Engineer: How does this starting nanobody sit on its target, a DUF1905 domain-containing protein from Paucilactobacillus nenjiangensis?

Target: MESKHFTYDTKIQQSEIGKGGAFVIFPFNIKAMFDKGRVKVNAKFDGVSYSGSVVNMGLKDNDGNVCYILGITKAIRKEIQKEIGDNVNVEVDVIP

Nanobody: QVQLQESGGGLVQAGGSLRLSCAASGTIRNFILNGWYRQAPGKERELVAGIIFNGRIYYADSVKGRFTISRDNAKNTVYLQMNSLKPEDTAVYYCAVLVLSEDDSGEIYYYWGQGTQVTVSS

In silico complex, binder last:
Amino acid sequence: MESKHFTYDTKIQQSEIGKGGAFVIFPFNIKAMFDKGRVKVNAKFDGVSYSGSVVNMGLKDNDGNVCYILGITKAIRKEIQKEIGDNVNVEVDVIP
Amino acid sequence: QVQLQESGGGLVQAGGSLRLSCAASGTIRNFILNGWYRQAPGKERELVAGIIFNGRIYYADSVKGRFTISRDNAKNTVYLQMNSLKPEDTAVYYCAVLVLSEDDSGEIYYYWGQGTQVTVSS
């Protein structure tokens, strides 16, 4: 049975075009919880709540692990006083 | 919204080449990935090549050295040059853009093309 709760630290990433969007990598394999490459989650960024989706982009790292992504809003980045490139603590609970 | 239109697929002999094009209608903002996926019968859709965040280019191991992705920003078009084609490359090839929503909701979603068939015969 796969875990439904995750906590980790990661770097805030920037989208390539548009320059206003930010996301984090979600490095855990949760494919068994997905039917369509995404799953709804409740997240916390440095303790600040966010409801959104973890999305499979199909990219694999050097170890063959699938990379998923989760958005982090400008509003949240302002609240936690962090910017692109900063580390953030992420908690994720998968919503069944 | 964004609509993606692929072209350039077809039937080709093993060892041959094809060039796929994907023209986008509309403005692409906040993309995380713009690239090509493929799906062979009975298999899951896989990322073949992508222009990803931080300007890096990704290739699946099965196509490295044979396929080249490029983008023409003025034409809002991404290309996949496929050389040294093998029967294993036979699949429907889909253009895709993975984007962050513009409304600061944090939502991430795909735009997909309709797909173009590539068939490589021996």

Analyst: With each chain numbered sequentially, CDR1 pairs backbones with the target's Glu16 and Ile17. CDR2 rests on target Phe23, Ile25 and Leu59, while CDR3 reaches from target Val55 and Ile69 to Lys74. All structures and outcomes here are computed predictions, not measurements.

Engineer: The first trial changes the nanobody's Phe31 to Asn, Ile108 to Lys and Tyr110 to Thr. What do they touch beforehand?

Analyst: Phe31 lies on target Glu16 and Ile17, Ile108 on target Val55, Ile69 and Leu70, and Tyr110 hydrogen-bonds to the target's Asn56 and Met57 backbone. The predicted effect is strongly negative, with no reliable pose. Burying lysine in a hydrophobic patch may contribute.

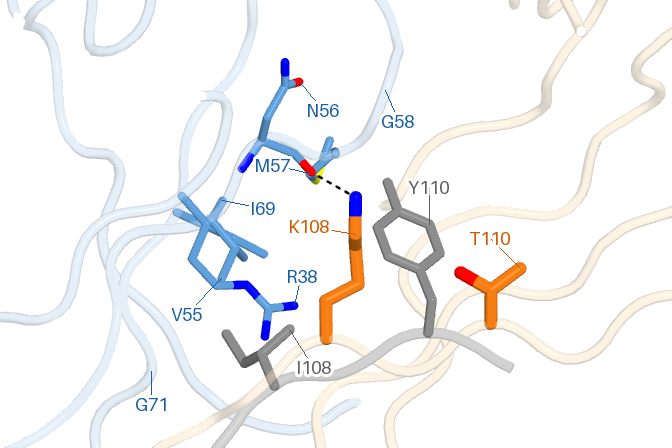
Ile108 to Lys and Tyr110 to Thr near Val55, Met57 and Ile69, with old side chains gray, new ones orange and target residues blue. Here and below, any dashes link polar atoms that lie close in one sampled model; the description keeps to bonds found in a majority of the models.

Engineer: What about Leu98 to Met and Gly106 to Tyr, in CDR3?

Analyst: Leu98 contacts target Met57 and Ile69; Gly106 makes a backbone hydrogen bond to target Tyr50. The modelled interface deteriorates sharply. Methionine trades Ile69 for Val55, and tyrosine meets target Thr73 but loses the Tyr50 bond, perhaps through crowding.

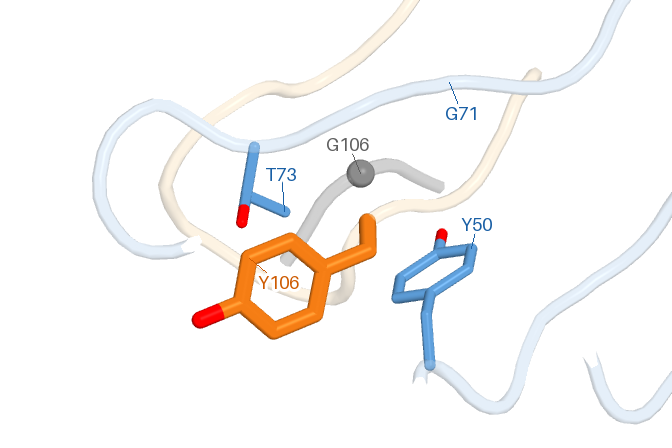
Gly106 to Tyr beside target Tyr50 and Thr73.

Engineer: And Phe31 to Ile with Phe53 to Trp?

Analyst: Phe31 lies along target Glu16 and Ile17, and Phe53 covers target Phe23, Ile25 and Met57. The pair is predicted to stabilize the complex and becomes the baseline. Isoleucine retains only the Glu16 backbone bond. Tryptophan keeps the packing and hydrogen-bonds to target Gln13, plausibly through its ring NH, though either substitution could be responsible.

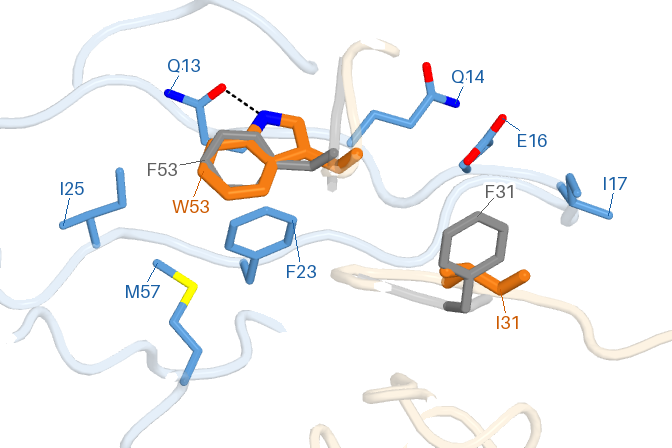
Phe53 to Trp and Phe31 to Ile near target Gln13, Glu16 and Phe23.

Engineer: Next, Leu100 to Phe, Asp104 to Lys and Gly106 to Lys?

Analyst: Leu100 touches target Gly21 through Phe23, Asp104 sits against target Thr73 and Lys74, and Gly106 bonds to target Tyr50. The predicted effect is heavily negative. Phenylalanine shifts toward target Gly71 and Lys106 keeps the bond, but Lys104 disengages, possibly repelled by Lys74.

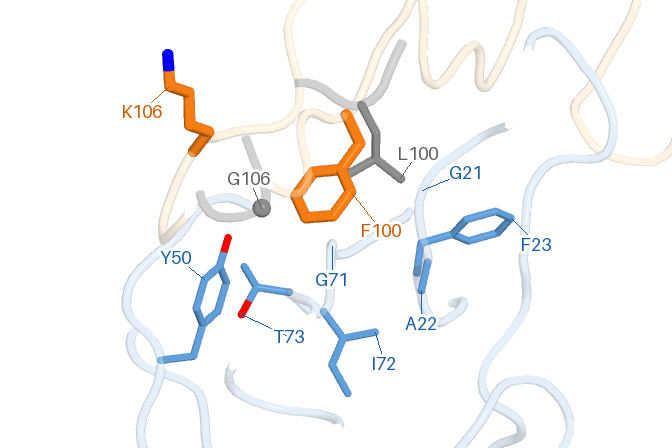
Leu100 to Phe and Gly106 to Lys near target Gly21 and Tyr50.

Engineer: How about Ile28 to Tyr, Asn30 to Asp, Ile52 to Val and Tyr110 to Leu?

Analyst: Ile28 grazes target Ile17, Asn30 pairs backbones with target Glu16 and Ile17, Ile52 brushes target Glu16 and Leu59, and Tyr110 bonds to target Asn56. The modelled interface deteriorates. Asp30 trades its pairing for bonds to target Lys19 through Gly21, and Leu110 loses the Asn56 bond. A shifted CDR1 may be the cost.

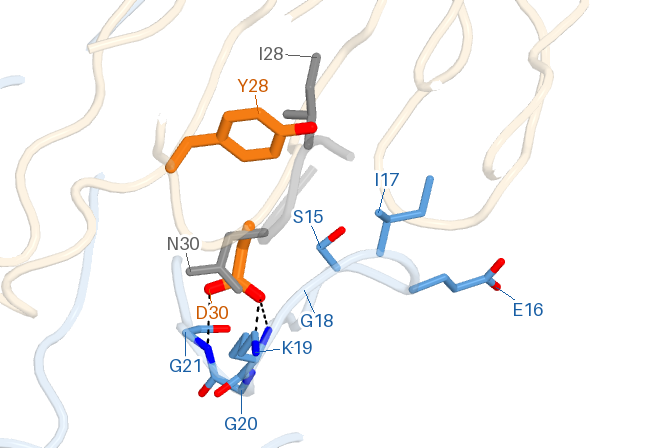
Asn30 to Asp and Ile28 to Tyr along target Ser15 through Gly21.

Engineer: Ile28 to Leu, Asn30 to Phe and Gly106 to Glu?

Analyst: The first two adjoin target Ile17, and Gly106 bonds to target Tyr50. This is predicted to destabilize the complex severely. No dependable pose emerges, so contacts cannot explain it.

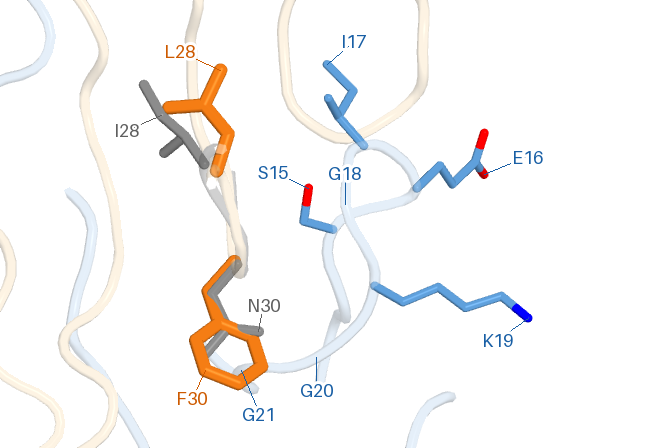
Asn30 to Phe and Ile28 to Leu by target Glu16 and Ile17.

Engineer: Now Leu100 to Val, Gly106 to Ala, Ile108 to Leu and Tyr110 to Phe?

Analyst: Beforehand, these CDR3 residues respectively meet the target's Gly21 through Phe23, Tyr50, the Val55 patch and Asn56. The modelled interface improves, giving a new baseline. Valine touches just Gly21, leucine keeps the patch, and phenylalanine rests on target Met57. Alanine keeps its bond and adds packing on Tyr50 and target Gly71 through Thr73. A snugger hydrophobic fit may explain the shared gain.

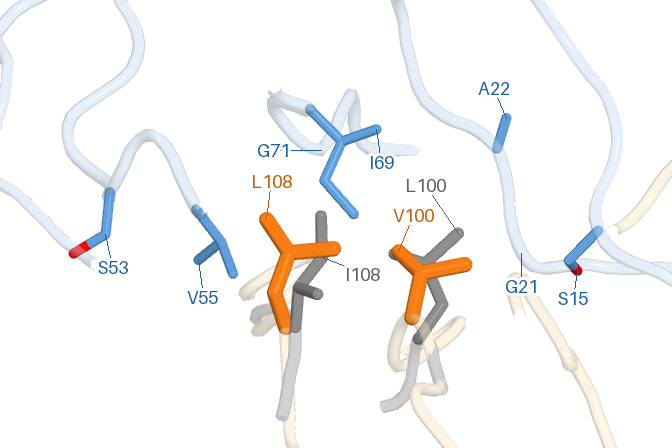
Ile108 to Leu and Leu100 to Val near target Gly21, Val55 and Ile69.

Engineer: What follows from Ile28 to Pro, Ile52 to Asn and Val100 to Leu?

Analyst: Ile28 skims target Ile17, Ile52 contacts target Leu59, and Val100 touches target Gly21. The predicted effect is negative. Leucine adds target Ala22, but proline makes no lasting contact and asparagine only brushes Leu59, probably a poor partner for a polar amide.

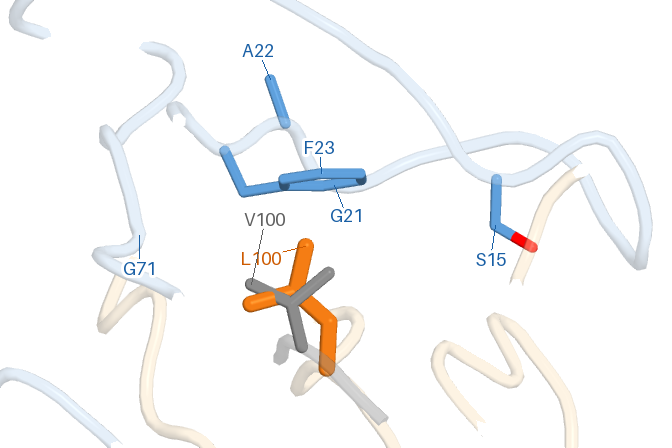
Val100 to Leu beside target Gly21 and Ala22.

Engineer: Ile32 to Leu and Arg56 to Tyr?

Analyst: Ile32 sits on target Phe23 and Ile69; Arg56 has no stable partner. Together they are predicted to destabilize the complex. Leucine keeps both partners and tyrosine finds none. The nanobody's Leu108 loses target Leu70, but the cause is unclear.

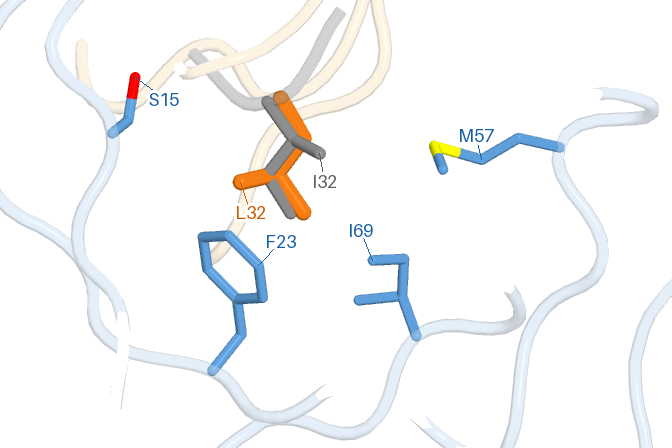
Ile32 to Leu against target Phe23 and Ile69.

Engineer: Take Arg29 to Tyr, Leu33 to Met and Ile52 to Ala.

Analyst: Arg29 lies on target Ile17 and Gly18, Leu33 on target Met57, and Ile52 on target Leu59. Here the modelled interface deteriorates. Tyrosine and alanine make only glancing contact. Methionine spreads across Met57 to Leu59, perhaps displacing the nanobody's framework Tyr37, which loses Met57.

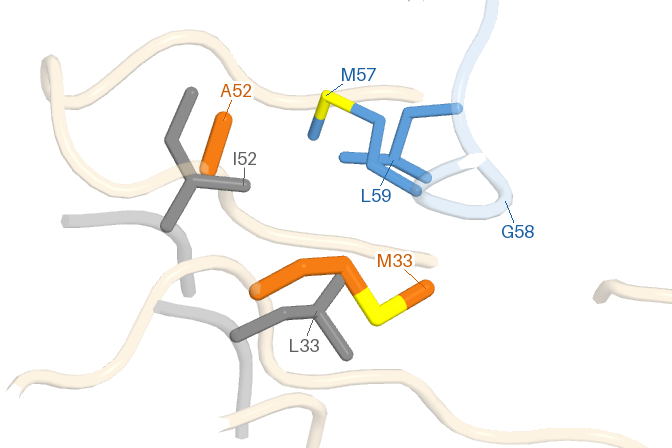
Leu33 to Met and Ile52 to Ala by target Met57 through Leu59.

Engineer: And Asn30 to Phe, Ile31 to Glu and Leu108 to Trp?

Analyst: Asn30 bonds to target Glu16, Ile17 and Gly21, Ile31 to Glu16, and Leu108 covers the target's Val55 patch. The predicted effect is strongly negative. Both CDR1 positions lose those bonds. Tryptophan reaches target Phe23 and Gly71 but leaves Leu70, suggesting too much bulk.

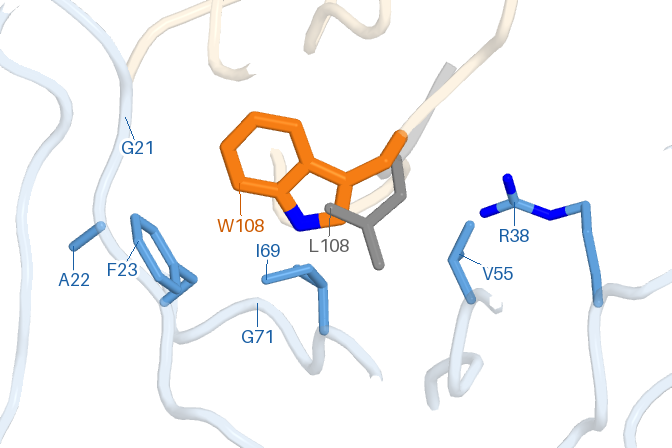
Leu108 to Trp among target Phe23, Val55 and Ile69.

Engineer: What of Leu33 to Val, Leu108 to Phe and Phe110 to Tyr?

Analyst: Leu33 and Phe110 both contact target Met57, and Leu108 lies on the neighbouring patch. These are predicted to destabilize the complex greatly. Phe108 touches more of the target, but valine nearly loses Met57 and tyrosine exchanges it for a bond to target Asn56. Uncovering Met57 may matter.

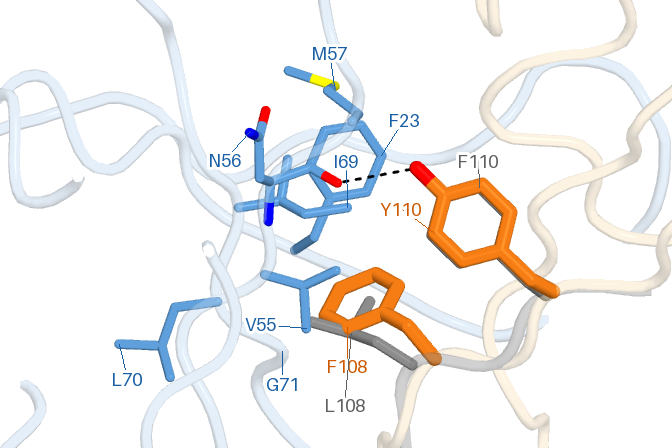
Leu108 to Phe and Phe110 to Tyr near target Val55, Asn56 and Met57.

Engineer: Arg29 to Leu with Leu98 to Tyr?

Analyst: Arg29 rests on target Ile17 and Gly18, Leu98 on target Met57 and Ile69. The modelled interface deteriorates. Leu29 hardly reaches Ile17, and tyrosine trades Ile69 for target Val55. Its ring may crowd the nanobody's Trp53 and Phe110, which both lose Met57.

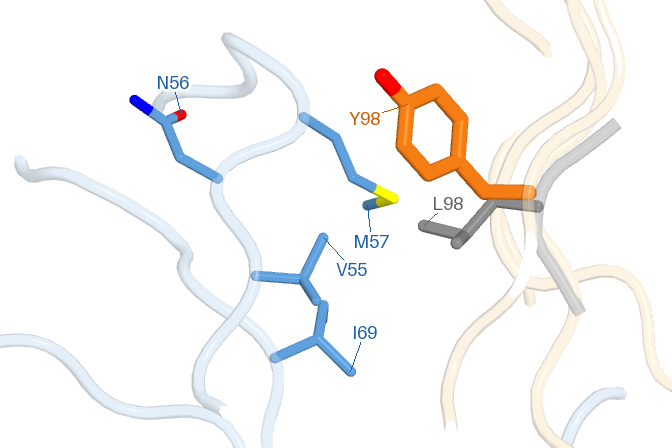
Leu98 to Tyr near target Val55, Met57 and Ile69.

Engineer: At the same positions, Arg29 to His and Leu98 to Glu?

Analyst: Starting from those same contacts, the predicted effect is severely negative. Histidine detaches and glutamate keeps only target Met57. A carboxylate among hydrophobic side chains is probably costly.

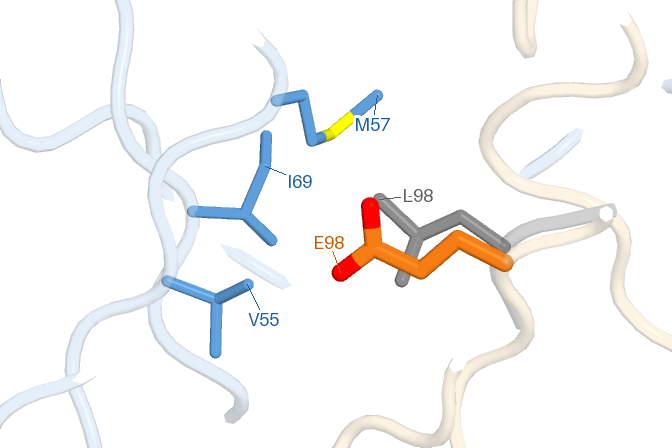
Leu98 to Glu near target Met57 and Ile69.

Engineer: Then Arg29 to Tyr, Ile57 to Leu and Phe110 to Pro?

Analyst: Arg29 covers target Ile17 and Gly18, Ile57 has no steady partner, and Phe110 contacts target Met57. The combination is predicted to stabilize the complex and is the new baseline. Tyrosine and proline keep those contacts, and Leu57 stays free. Proline might stiffen CDR3, but the contacts explain little. Tyr29 also appears in an earlier unfavorable trial, so context seems to matter.

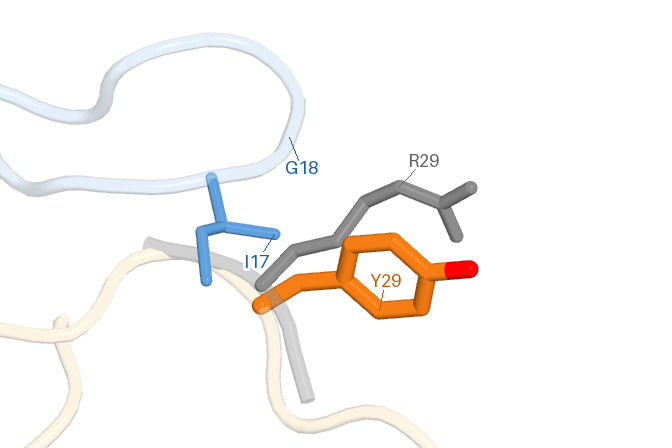
Arg29 to Tyr against target Ile17 and Gly18.

Engineer: Suppose Tyr29 to Arg, Ile31 to Phe, Trp53 to Phe and Ala106 to Gly?

Analyst: They currently meet the target's Ile17, Glu16, Gln13 and Tyr50 respectively, among others. With these reversions, the modelled interface deteriorates sharply. Phe53 lacks the Gln13 bond, glycine loses alanine's packing, and the nanobody's Asn30 loses its backbone pairing. Each loss could contribute.

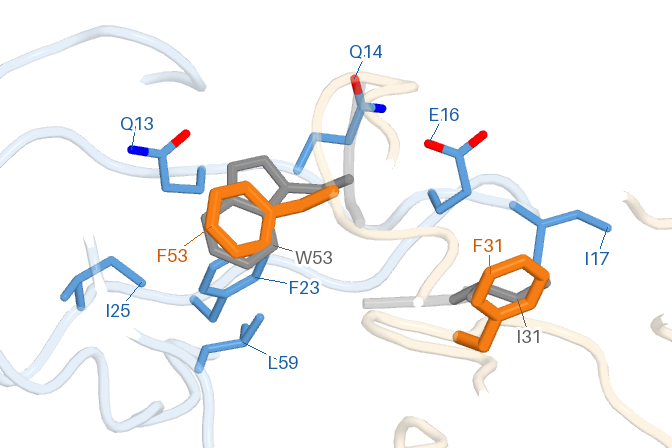
Trp53 to Phe and Ile31 to Phe near target Gln13, Glu16 and Phe23.

Engineer: And Asn34 to Leu, Ile52 to Leu, Val99 to Thr and Pro110 to Tyr?

Analyst: Asn34 and Val99 lack steady partners, Ile52 touches target Leu59, and Pro110 touches target Met57. The predicted effect is negative. Leu52 keeps Leu59, but tyrosine turns to target Val55 and Asn56, and the nanobody's Tyr37 loses its Met57 packing. Again, exposing Met57 may be costly.

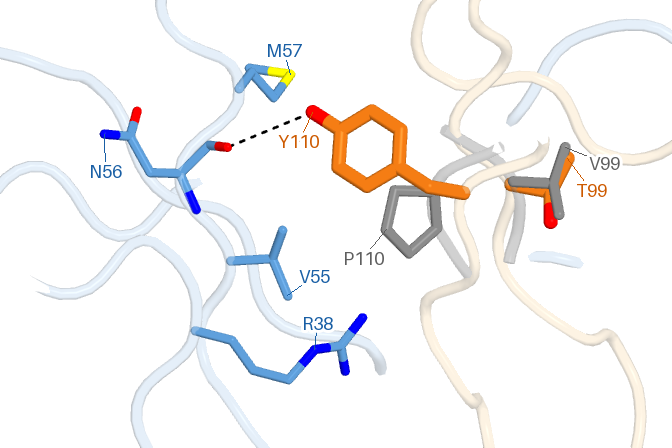
Pro110 to Tyr and Val99 to Thr near target Val55, Asn56 and Met57.

Engineer: Which design is best overall, and what does this target want?

Analyst: It is the baseline carrying Tyr29, Ile31, Trp53, Leu57, Val100, Ala106, Leu108 and Pro110, with a confidently modelled interface far better than the start.

Final sequence: QVQLQESGGGLVQAGGSLRLSCAASGTIYNIILNGWYRQAPGKERELVAGIIWNGRLYYADSVKGRFTISRDNAKNTVYLQMNSLKPEDTAVYYCAVLVVSEDDSAELYPYWGQGTQVTVSS

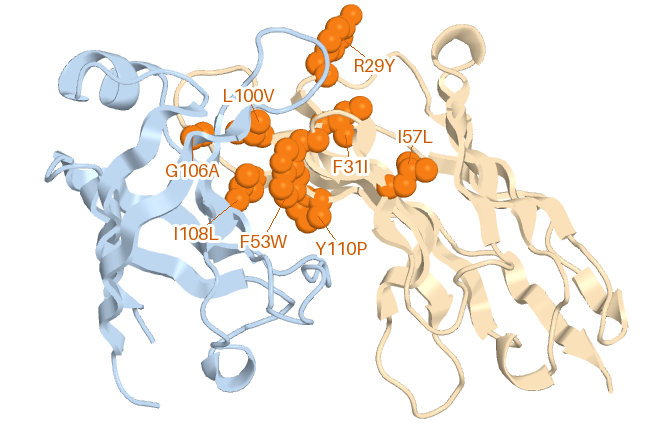
The final complex, target pale blue and nanobody pale orange, with changed side chains as orange spheres.

Analyst: Substitutions come in groups, so individual preferences are inferences. The predictions favor medium aliphatic side chains at nanobody positions 32, 52, 98 and 108, covering target Phe23, Val55, Met57, Leu59 and Ile69, with proline or phenylalanine at 110 against Met57. They favor nanobody Asn30 and Ile31 pairing with the target's Glu16 loop, Trp53 reaching target Gln13, a small Ala106 beside target Tyr50, and Asp104 near target Lys74. They disfavor charges or aromatic rings at nanobody positions 98, 106 and 108, lysine at 104, and changes that disturb CDR1's backbone pairing.